The target is a VapC family toxin of a type II toxin-antitoxin system, from Pseudomonadota.

Target sequence: MSSASTVRVYDASAILAALFEEPGGTQVSDWLERASGLVSSVTYAEVLAKLLEHGFMPADANATWGDLPLDIEPLSAAQARAAAGLRPATQPLGLSLGDRVCLALARERGLPAVTADRAWARVGGVEVQLIR

Starting nanobody (numbered sequentially, like the target): QVQLQESGGGLVQPGGSLRLSCAASGSLSSLRFLGWYRQAPGKQRELVAAILSTGRIFYADSVKGRFTISRDNAKNTVYLQMNSLKPEDTAVYYCTALLRGESTYYWGQGTQVTVSS

In silico complex, binder last:
């Protein structure tokens, strides 16, 4: 599938890799320069919380997020139900509720899910793109 | 340990220009955030301009097109060029930095900018 036309759903680890220049972050940055990305509102909350944990003041965290071409999708009841349905297959892999919400959004939209967590590759019904 | 010192503030007429400098004594090699805040009397501090960890630049809407932030790594200095100044820009301007691995900002002492006829 051509990467030039692909909109991707990003989890918190992928976005933080780009923001903190961790391994795989350059790949995320390159993808976001070519097409805007999609995130769940839960992922957005996770990233902001992590920025604040690293000492960013709220205005600085907001400015840092706003520099990224990411569209925020509110969590719907349908997505929440889908995320709950993912728990049996994903809990043994150590995936969190936030991970399942990200996967549910990707499945709903038929879009690739981008992550730094290799365990996601074992989740069926979604194309997973690992950044490292 | 890092210390930040601002300079370049002063009194200027509306429409005028000033260039603020912020000299750092210490390493800024692991920056997560480097920027300028301002605080007018009776108001909360507000973010004016910043160089983000990615190297990209943020400006508050109130200063876009008038202010330019830049950095000289060889001189370990950050600048704020302020053009087309308005009375509303009157404030104490603070240079700030947040380093990787730290959870507390470094702040300068501030430099007063006054825009008055």
């Amino acid at each position: 599938m051509s990467s030039a036309s692909t909109v991707r759903v990003y989890d918190a680890s992928a976005i933080l890799a780009a923001l903190f220049e961790e391994p795989g972050g350059t790949q995320v940055s390159d993808w976001l320069e070519r097409a805007s990305g999609l995130v769940s509102s839960v992922t957005y909350a996770e990233v902001l919380a992590k920025l604040l944990e690293h000492g960013f003041m709220p205005a600085d965290a907001n400015a840092t997020w706003g520099d990224l071409p990411l569209d925020i999708e509110p969590l719907s009841a349908a997505q929440a139900r889908a995320a709950a349905g993912l728990r049996p297959a994903t809990q043994p892999l150590g995936l969190s509720l936030g991970d399942r919400v990200c996967l549910a959004l990707a499945r709903e939209r038929g879009l690739p899910a981008v992550t730094a967590d290799r365990a996601w590759a074992r989740v069926g019904g979604v194309e997973v793109q690992l950044i490292r | 340990q890092v210390q930040l010192q601002e300079s370049g503030g002063g009194l200027v007429q509306p429409g005028g220009s000033l260039r603020l400098s912020c000299a750092a004594s210490g390493s800024l090699s692991s920056l997560r955030f480097l920027g300028w805040y301002r605080q007018a009397p009776g108001k909360q501090r507000e973010l004016v301009a910043a160089i983000l960890s990615t190297g990209r630049i943020f400006y508050a809407d109130s200063v876009k097109g008038r202010f330019t932030i830049s950095r000289d790594n060889a001189k370990n200095t950050v600048y704020l060029q302020m053009n087309s100044l308005k009375p509303e820009d009157t404030a104490v301007y603070y240079c700030t930095a947040l380093l990787r691995g730290e959870s507390t900002y470094y702040w300068g002492q501030g430099t007063q900018v006054t825009v008055s006829s």

Every structure here, and every gain, loss or lack of change, is estimated by computation rather than measured.

## Mutant 1: position 29

Q: The binder's S29, in CDR1, has no steady contact with the target. What does S29->F do?

A: The predicted effect is positive, and this mutant becomes the running best. F29 makes no steady contact either, so the contacts do not explain the gain.

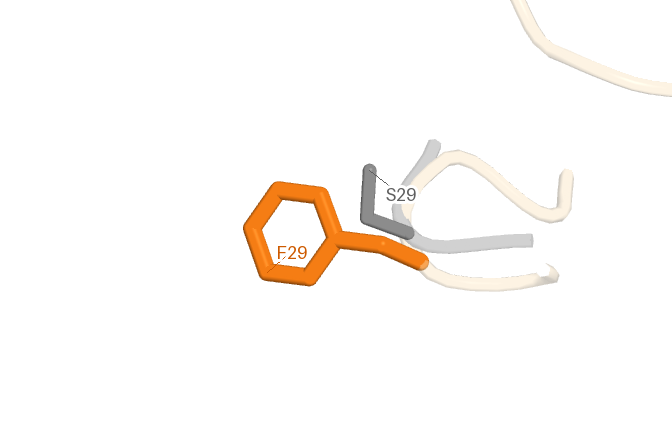
S29->F has no target residue near enough to draw; in the close-ups, old side chains are gray, new ones orange and target residues blue. Here and below, any dashes link polar atoms that lie close in one sampled model; only those that persist from model to model count as bonds in the text.

## Mutant 2: positions 98 and 102

Q: In CDR3, L98 rests against the target's F56, and E102 grazes the target's H54. How does L98->F/E102->M fare?

A: It scores below the running best. F98 touches target G55 and F56, while M102 still only grazes H54. Binder T54 gains a hydrogen bond to target D67, but binder S53 and T54 lose target L19, and binder F33 loses F56. The larger ring may be unsettling the neighboring loops.

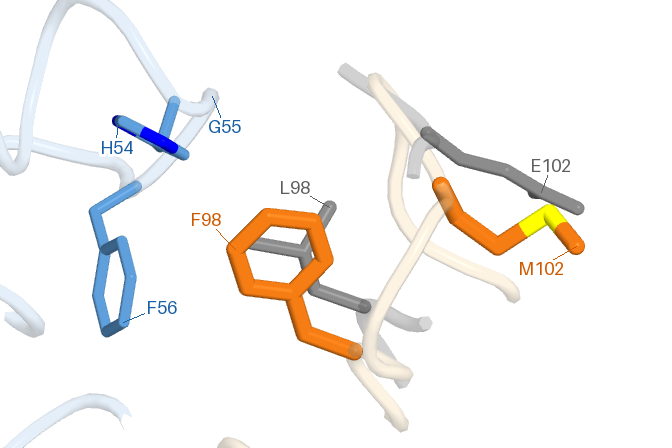
L98->F/E102->M, with target H54, G55 and F56.

## Mutant 3: positions 102 and 105

Q: The binder's Y105, in CDR3, lies against target F56, M57 and D60, hydrogen-bonding to D60 and the M57 backbone. What happens with E102->N/Y105->N, which also replaces the glutamate near target H54?

A: The pair is computed to be unfavorable. N105 keeps only a hydrogen bond to D60, and N102 brushes target F56. The pose shifts, with binder R32 trading target F20 for L19 and T64. Asparagine may be too short to replace tyrosine's packing, though either change could contribute.

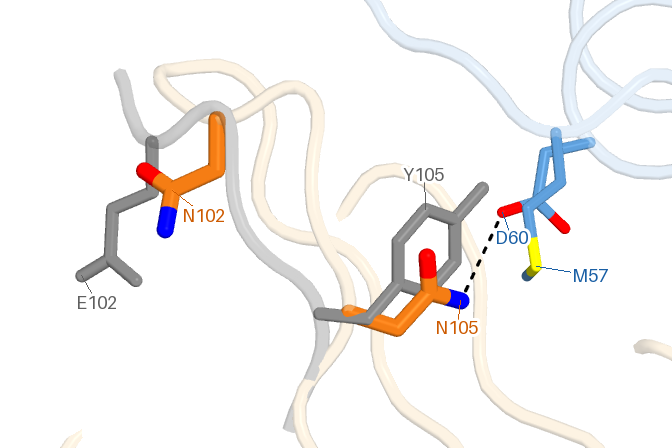
E102->N/Y105->N, with the old binder laid onto the new pose, beside target M57 and D60.

## Mutant 4: positions 33 and 102

Q: F33, in CDR1, presses against the target's F56 and D60, whereas E102 hardly reaches the target. What about F33->S/E102->Q?

A: The calculation strongly disfavors it and cannot place the binder reliably. Losing a large ring within the interface is the likelier cause, although the two changes are not separated.

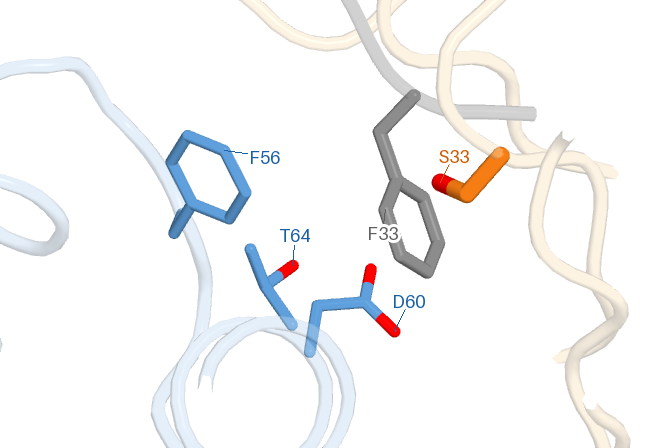
F33->S, with target F56, D60 and T64.

## Mutant 5: positions 53 and 105

Q: S53, in CDR2, hydrogen-bonds to the backbone of target L19, and Y105 bonds to target M57 and D60. How does S53->T/Y105->F compare?

A: It scores far below the running best, with no dependable binding mode. Threonine retains a hydroxyl, but phenylalanine has none to offer D60. That lost polar group is a plausible cause, though it is not tested alone.

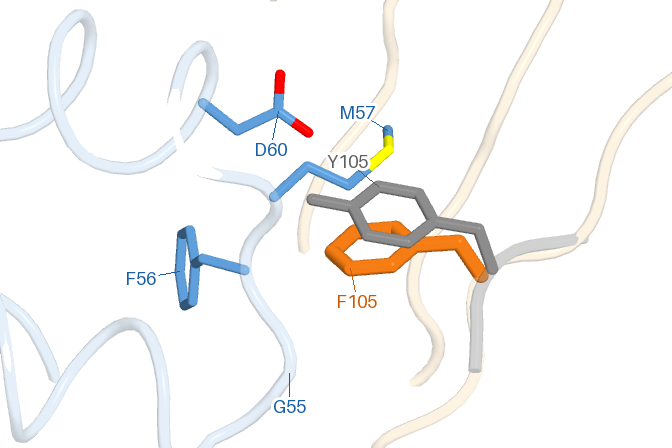
Y105->F, laid onto the earlier design's pose, with target G55, F56, M57 and D60.

## Mutant 6: position 102

Q: E102 sits at the rim, just skimming the target's H54. What does E102->M do alone?

A: It is predicted to be harmful. M102 skims H54 much as glutamate does, so the contacts give no reason for the drop.

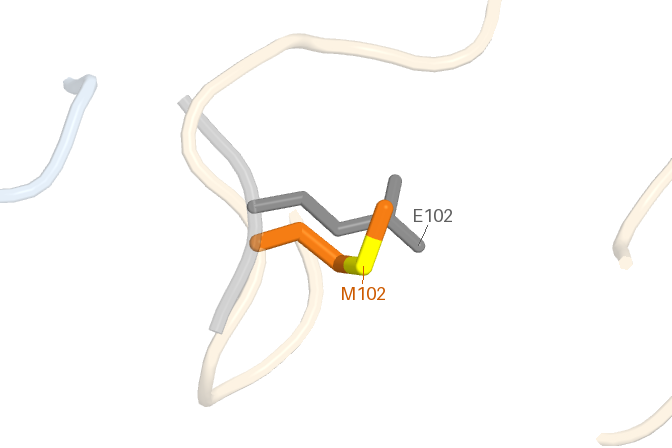
E102->M, with no target residue close enough to draw.

## Mutant 7: positions 33 and 105

Q: The binder's F33 and Y105 both touch target F56 and D60. What follows from F33->S/Y105->T?

A: The predicted effect is strongly negative, and the binder's placement becomes uncertain. Both new side chains have hydroxyls, but they are probably too short to cover the surface that the two rings share.

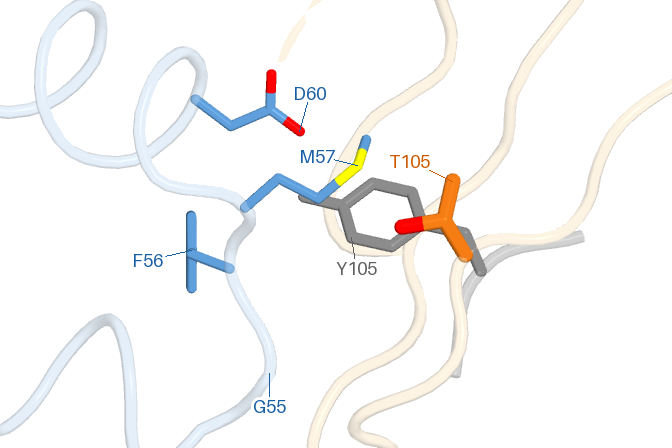
Y105->T, laid onto the earlier design's pose, with target G55, F56, M57 and D60.

## Mutant 8: position 98

Q: The binder's L98 leans on target F56. How does L98->F fare by itself?

A: It is computed to be very unfavorable. F98 spreads over target H54, G55 and F56, yet binder F33 again loses F56, and binder S53 and T54 again lose target L19. The ring apparently gains local contact at its neighbors' expense. The drop is larger than when M102 accompanies it, so these effects do not simply add.

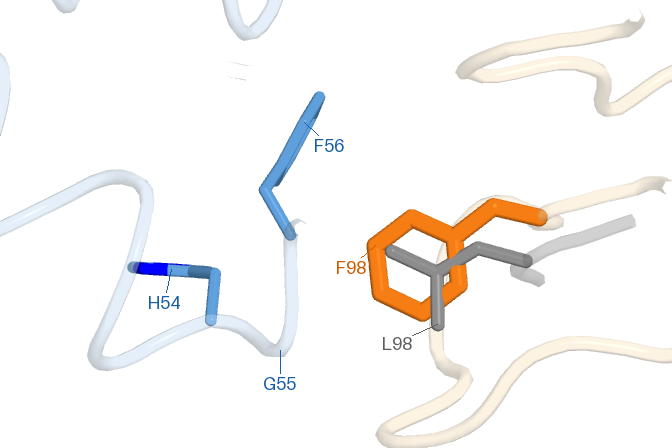
L98->F, with target H54, G55 and F56.

## Mutant 9: positions 54 and 56

Q: In CDR2, T54 touches the target's L19, and R56 forms a salt bridge with the target's D67. What does T54->K/R56->Y bring?

A: This mutant falls far below the running best and yields no trustworthy pose. Tyrosine cannot form a salt bridge, and a positive charge moved to position 54 does not appear to compensate. Lysine may also sit poorly beside the nonpolar L19.

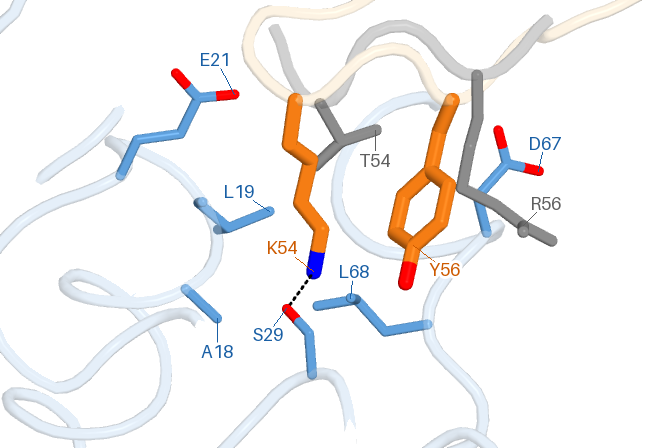
T54->K/R56->Y, with target residues including L19, E21 and D67.

## Mutant 10: positions 32 and 33

Q: In CDR1, R32 lies against target F20 and F56, and F33 against target F56 and D60. What is the effect of R32->G/F33->Y?

A: It is predicted to be very harmful, leaving the arrangement of the complex unresolved. Glycine removes a long side chain well suited to lying across aromatic rings, and may loosen the loop. The hydroxyl added at position 33 cannot be judged separately.

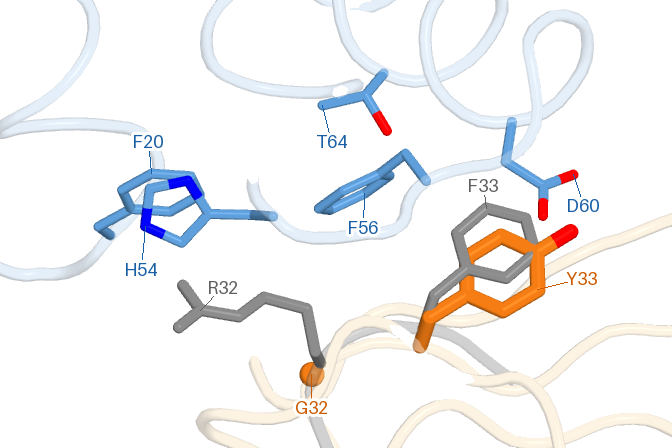
R32->G/F33->Y, laid onto the earlier design's pose, with target F20, H54, F56, D60 and T64.

## Mutant 11: position 105

Q: The binder's Y105 combines packing with hydrogen bonds at target M57 and D60. How does Y105->W do?

A: This single change is strongly disfavored by the calculation, and no convincing pose emerges. An aromatic ring is evidently not enough. Tryptophan is bulkier and holds its hydrogen-bond donor elsewhere, perhaps where it cannot meet D60.

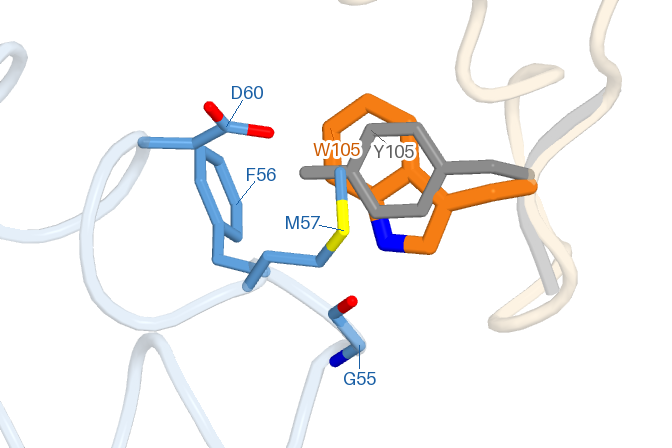
Y105->W, laid onto the earlier design's pose, with target G55, F56, M57 and D60.

## Mutant 12: positions 52 and 105

Q: L52, in CDR2, nestles against A63, T64 and D67 on a target helix, while Y105 covers target F56, M57 and D60. What about L52->G/Y105->S?

A: The predicted effect is heavily negative, and the binder finds no reliable position. Both changes shrink a side chain, probably leaving gaps in two parts of the interface. Either could account for the result.

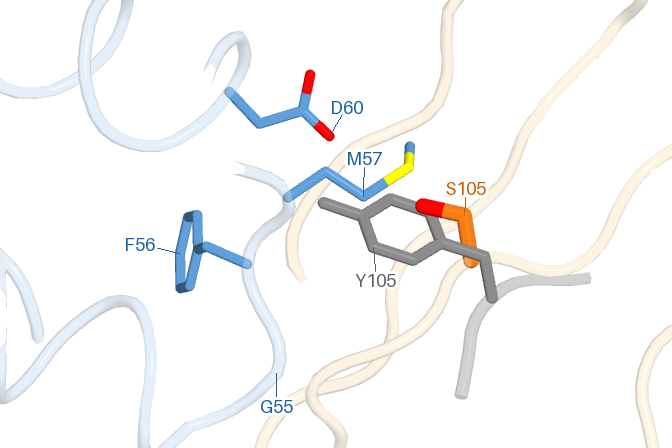
Y105->S, laid onto the earlier design's pose, with target G55, F56, M57 and D60.

## Mutant 13: positions 52 and 56

Q: The binder's L52 and R56 meet at target D67, one through packing and the other through charge as well. How does L52->N/R56->N score?

A: Far below the running best, and without a credible docking geometry. Asparagine is more polar than leucine, and it lacks arginine's reach and charge. CDR2 probably loses both ways of holding this helix.

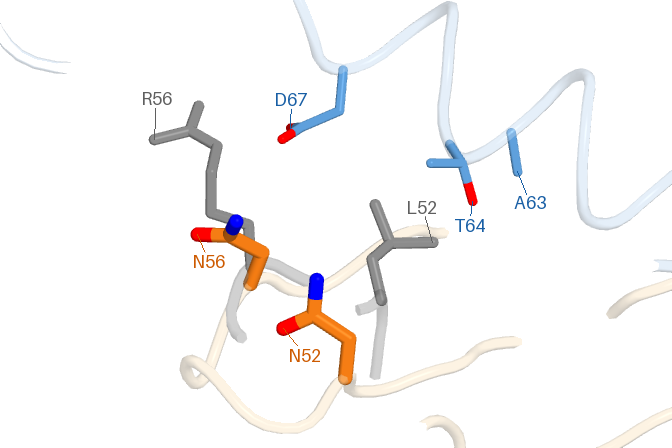
L52->N/R56->N, laid onto the earlier design's pose, with target A63, T64 and D67.

## Mutant 14: positions 33 and 98

Q: F33 and L98 of the binder both contact the target's F56, and F33 also touches D60. What happens with F33->K/L98->V?

A: The calculation weighs heavily against the pair and leaves the pose in doubt. Lysine could in principle pair with D60, but it gives up the flat ring, and valine is shorter than leucine. Together they likely thin the nonpolar cover around F56.

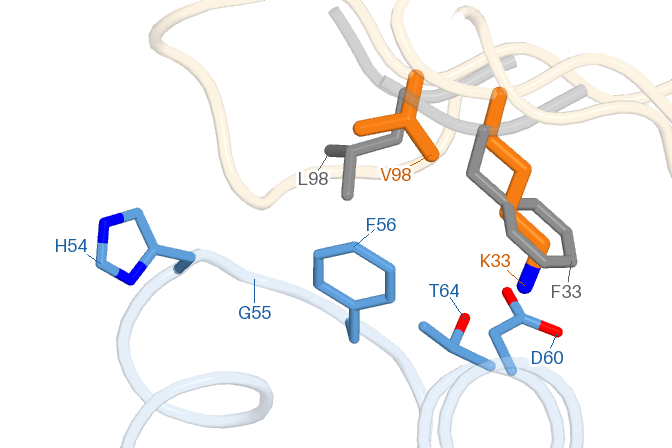
F33->K/L98->V, laid onto the earlier design's pose, with target H54, G55, F56, D60 and T64.

## Mutant 15: positions 52 and 56

Q: Binder L52 touches target A63, T64 and D67, and binder R56 pairs with that aspartate. How does L52->I/R56->Y fare?

A: It is computed to be highly unfavorable, and the binder cannot be placed with confidence. Isoleucine stays nonpolar, though it branches closer to the backbone. All three mutants that replace R56 drop sharply, which points to the salt bridge, but each carries a second change.

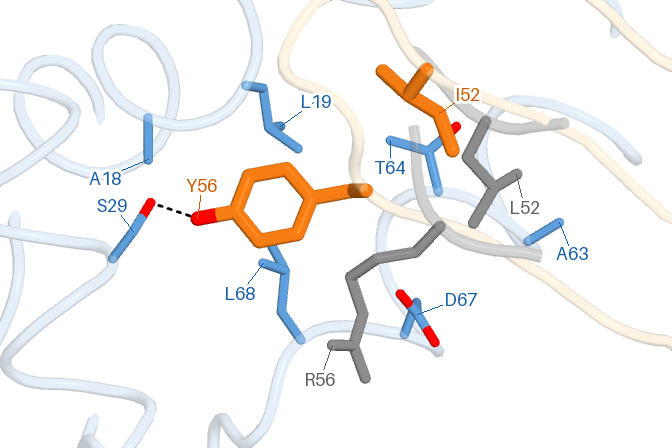
L52->I/R56->Y, with target residues including A63, T64 and D67.

## Mutant 16: positions 102 and 105

Q: Binder E102 brushes target H54, and binder Y105 touches target F56, M57 and D60, hydrogen-bonding to the last two. What does E102->M/Y105->R do?

A: It scores above the running best and takes its place, so both changes join F29. R105 forms a salt bridge with D60, lies along M57 and hydrogen-bonds to the backbone of target G55. M102 still just brushes H54, and binder T54 exchanges its contact with target L19 for a hydrogen bond to D67.

Since E102->M alone is unfavorable, arginine probably drives the gain, though it may depend on the pairing. Like tyrosine, and seemingly unlike the other replacements, it can pack against M57 while bonding to D60, and it adds a complementary charge.

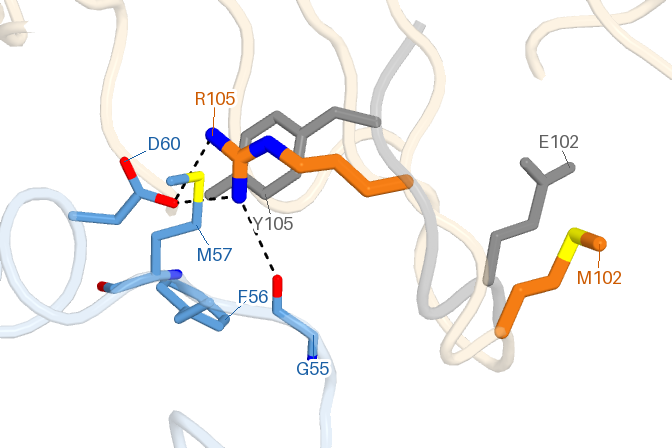
E102->M/Y105->R, with target G55, F56, M57 and D60.

## Mutant 17: positions 52 and 100

Q: L52 sits against target A63, T64 and D67, and R100, in CDR3, hydrogen-bonds to the backbone of target F20. What about L52->Y/R100->Y?

A: The pair is predicted to be severely harmful, with no well-defined pose. Tyrosine may be too large for the space against the helix, and the other change may cost the backbone bond. Their shares cannot be separated.

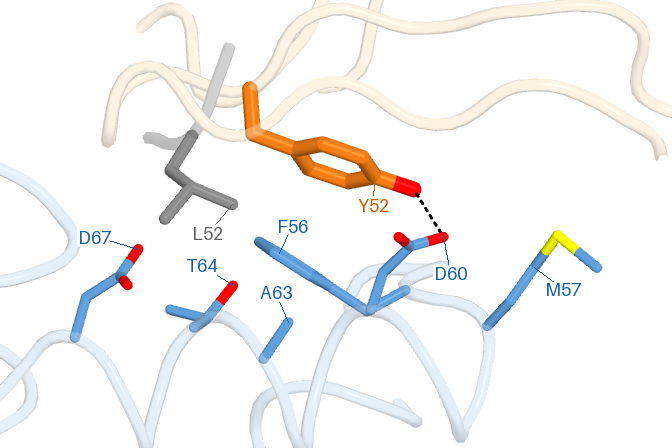
L52->Y, with target F56, M57, D60, A63, T64 and D67.

## Mutant 18: positions 53 and 103

Q: Binder S53 hydrogen-bonds to the backbone of target L19, while S103, in CDR3, lightly touches target E53, H54 and G55. How does S53->T/S103->Q compare?

A: The calculation favors it, and both changes enter the running best. T53 trades the hydrogen bond for packing against target L19 and F56, while Q103 only skims E53 and H54. Binder R100 loses its bond to target F20, so that bond appears dispensable.

Threonine's extra methyl group plausibly suits this nonpolar patch, although neither change is isolated. Its presence here also suggests that Y105->F was the main problem in mutant 5.

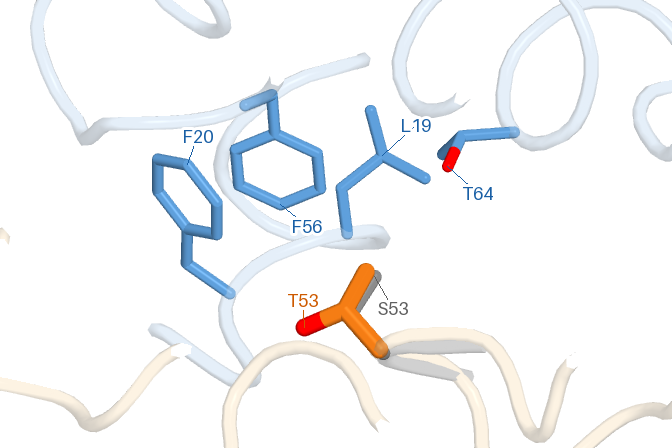
S53->T, with target L19, F20, F56 and T64.

## What the target wants

The best design overall carries S29->F/S53->T/E102->M/S103->Q/Y105->R. It scores far above the starting nanobody, and its predicted interface is moderately confident.

Final sequence: QVQLQESGGGLVQPGGSLRLSCAASGSLFSLRFLGWYRQAPGKQRELVAAILTTGRIFYADSVKGRFTISRDNAKNTVYLQMNSLKPEDTAVYYCTALLRGMQTRYWGQGTQVTVSS

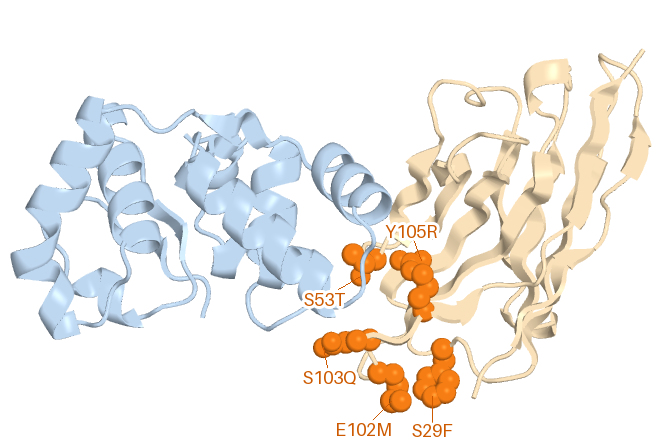
The whole final complex, with the target pale blue, the binder pale orange and side chains that differ from the start as orange spheres.

The predictions favor a positive charge at each of two target aspartates: binder R105 at D60 and binder R56 at D67. Position 105 seems to need both length and a well-placed polar group, with tyrosine the next best residue tried.

Around the target's L19, F20 and F56, they favor closely fitted packing from binder R32, F33, T53 and L98. Binder L52 supplies a medium-sized nonpolar side chain against target A63 and T64. Binder Y37, L47, F58 and W107 complete the contact with target M57, A59, D60 and A63, but are never varied. Positions 29, 102 and 103 make little or no contact and offer no clear chemical rule.

The clearest things to avoid, each tested alone, are phenylalanine at binder position 98 and tryptophan at 105. The paired changes also argue, less directly, against short side chains or phenylalanine at 105, removing the charge at 56, and replacing R32, F33 or L52.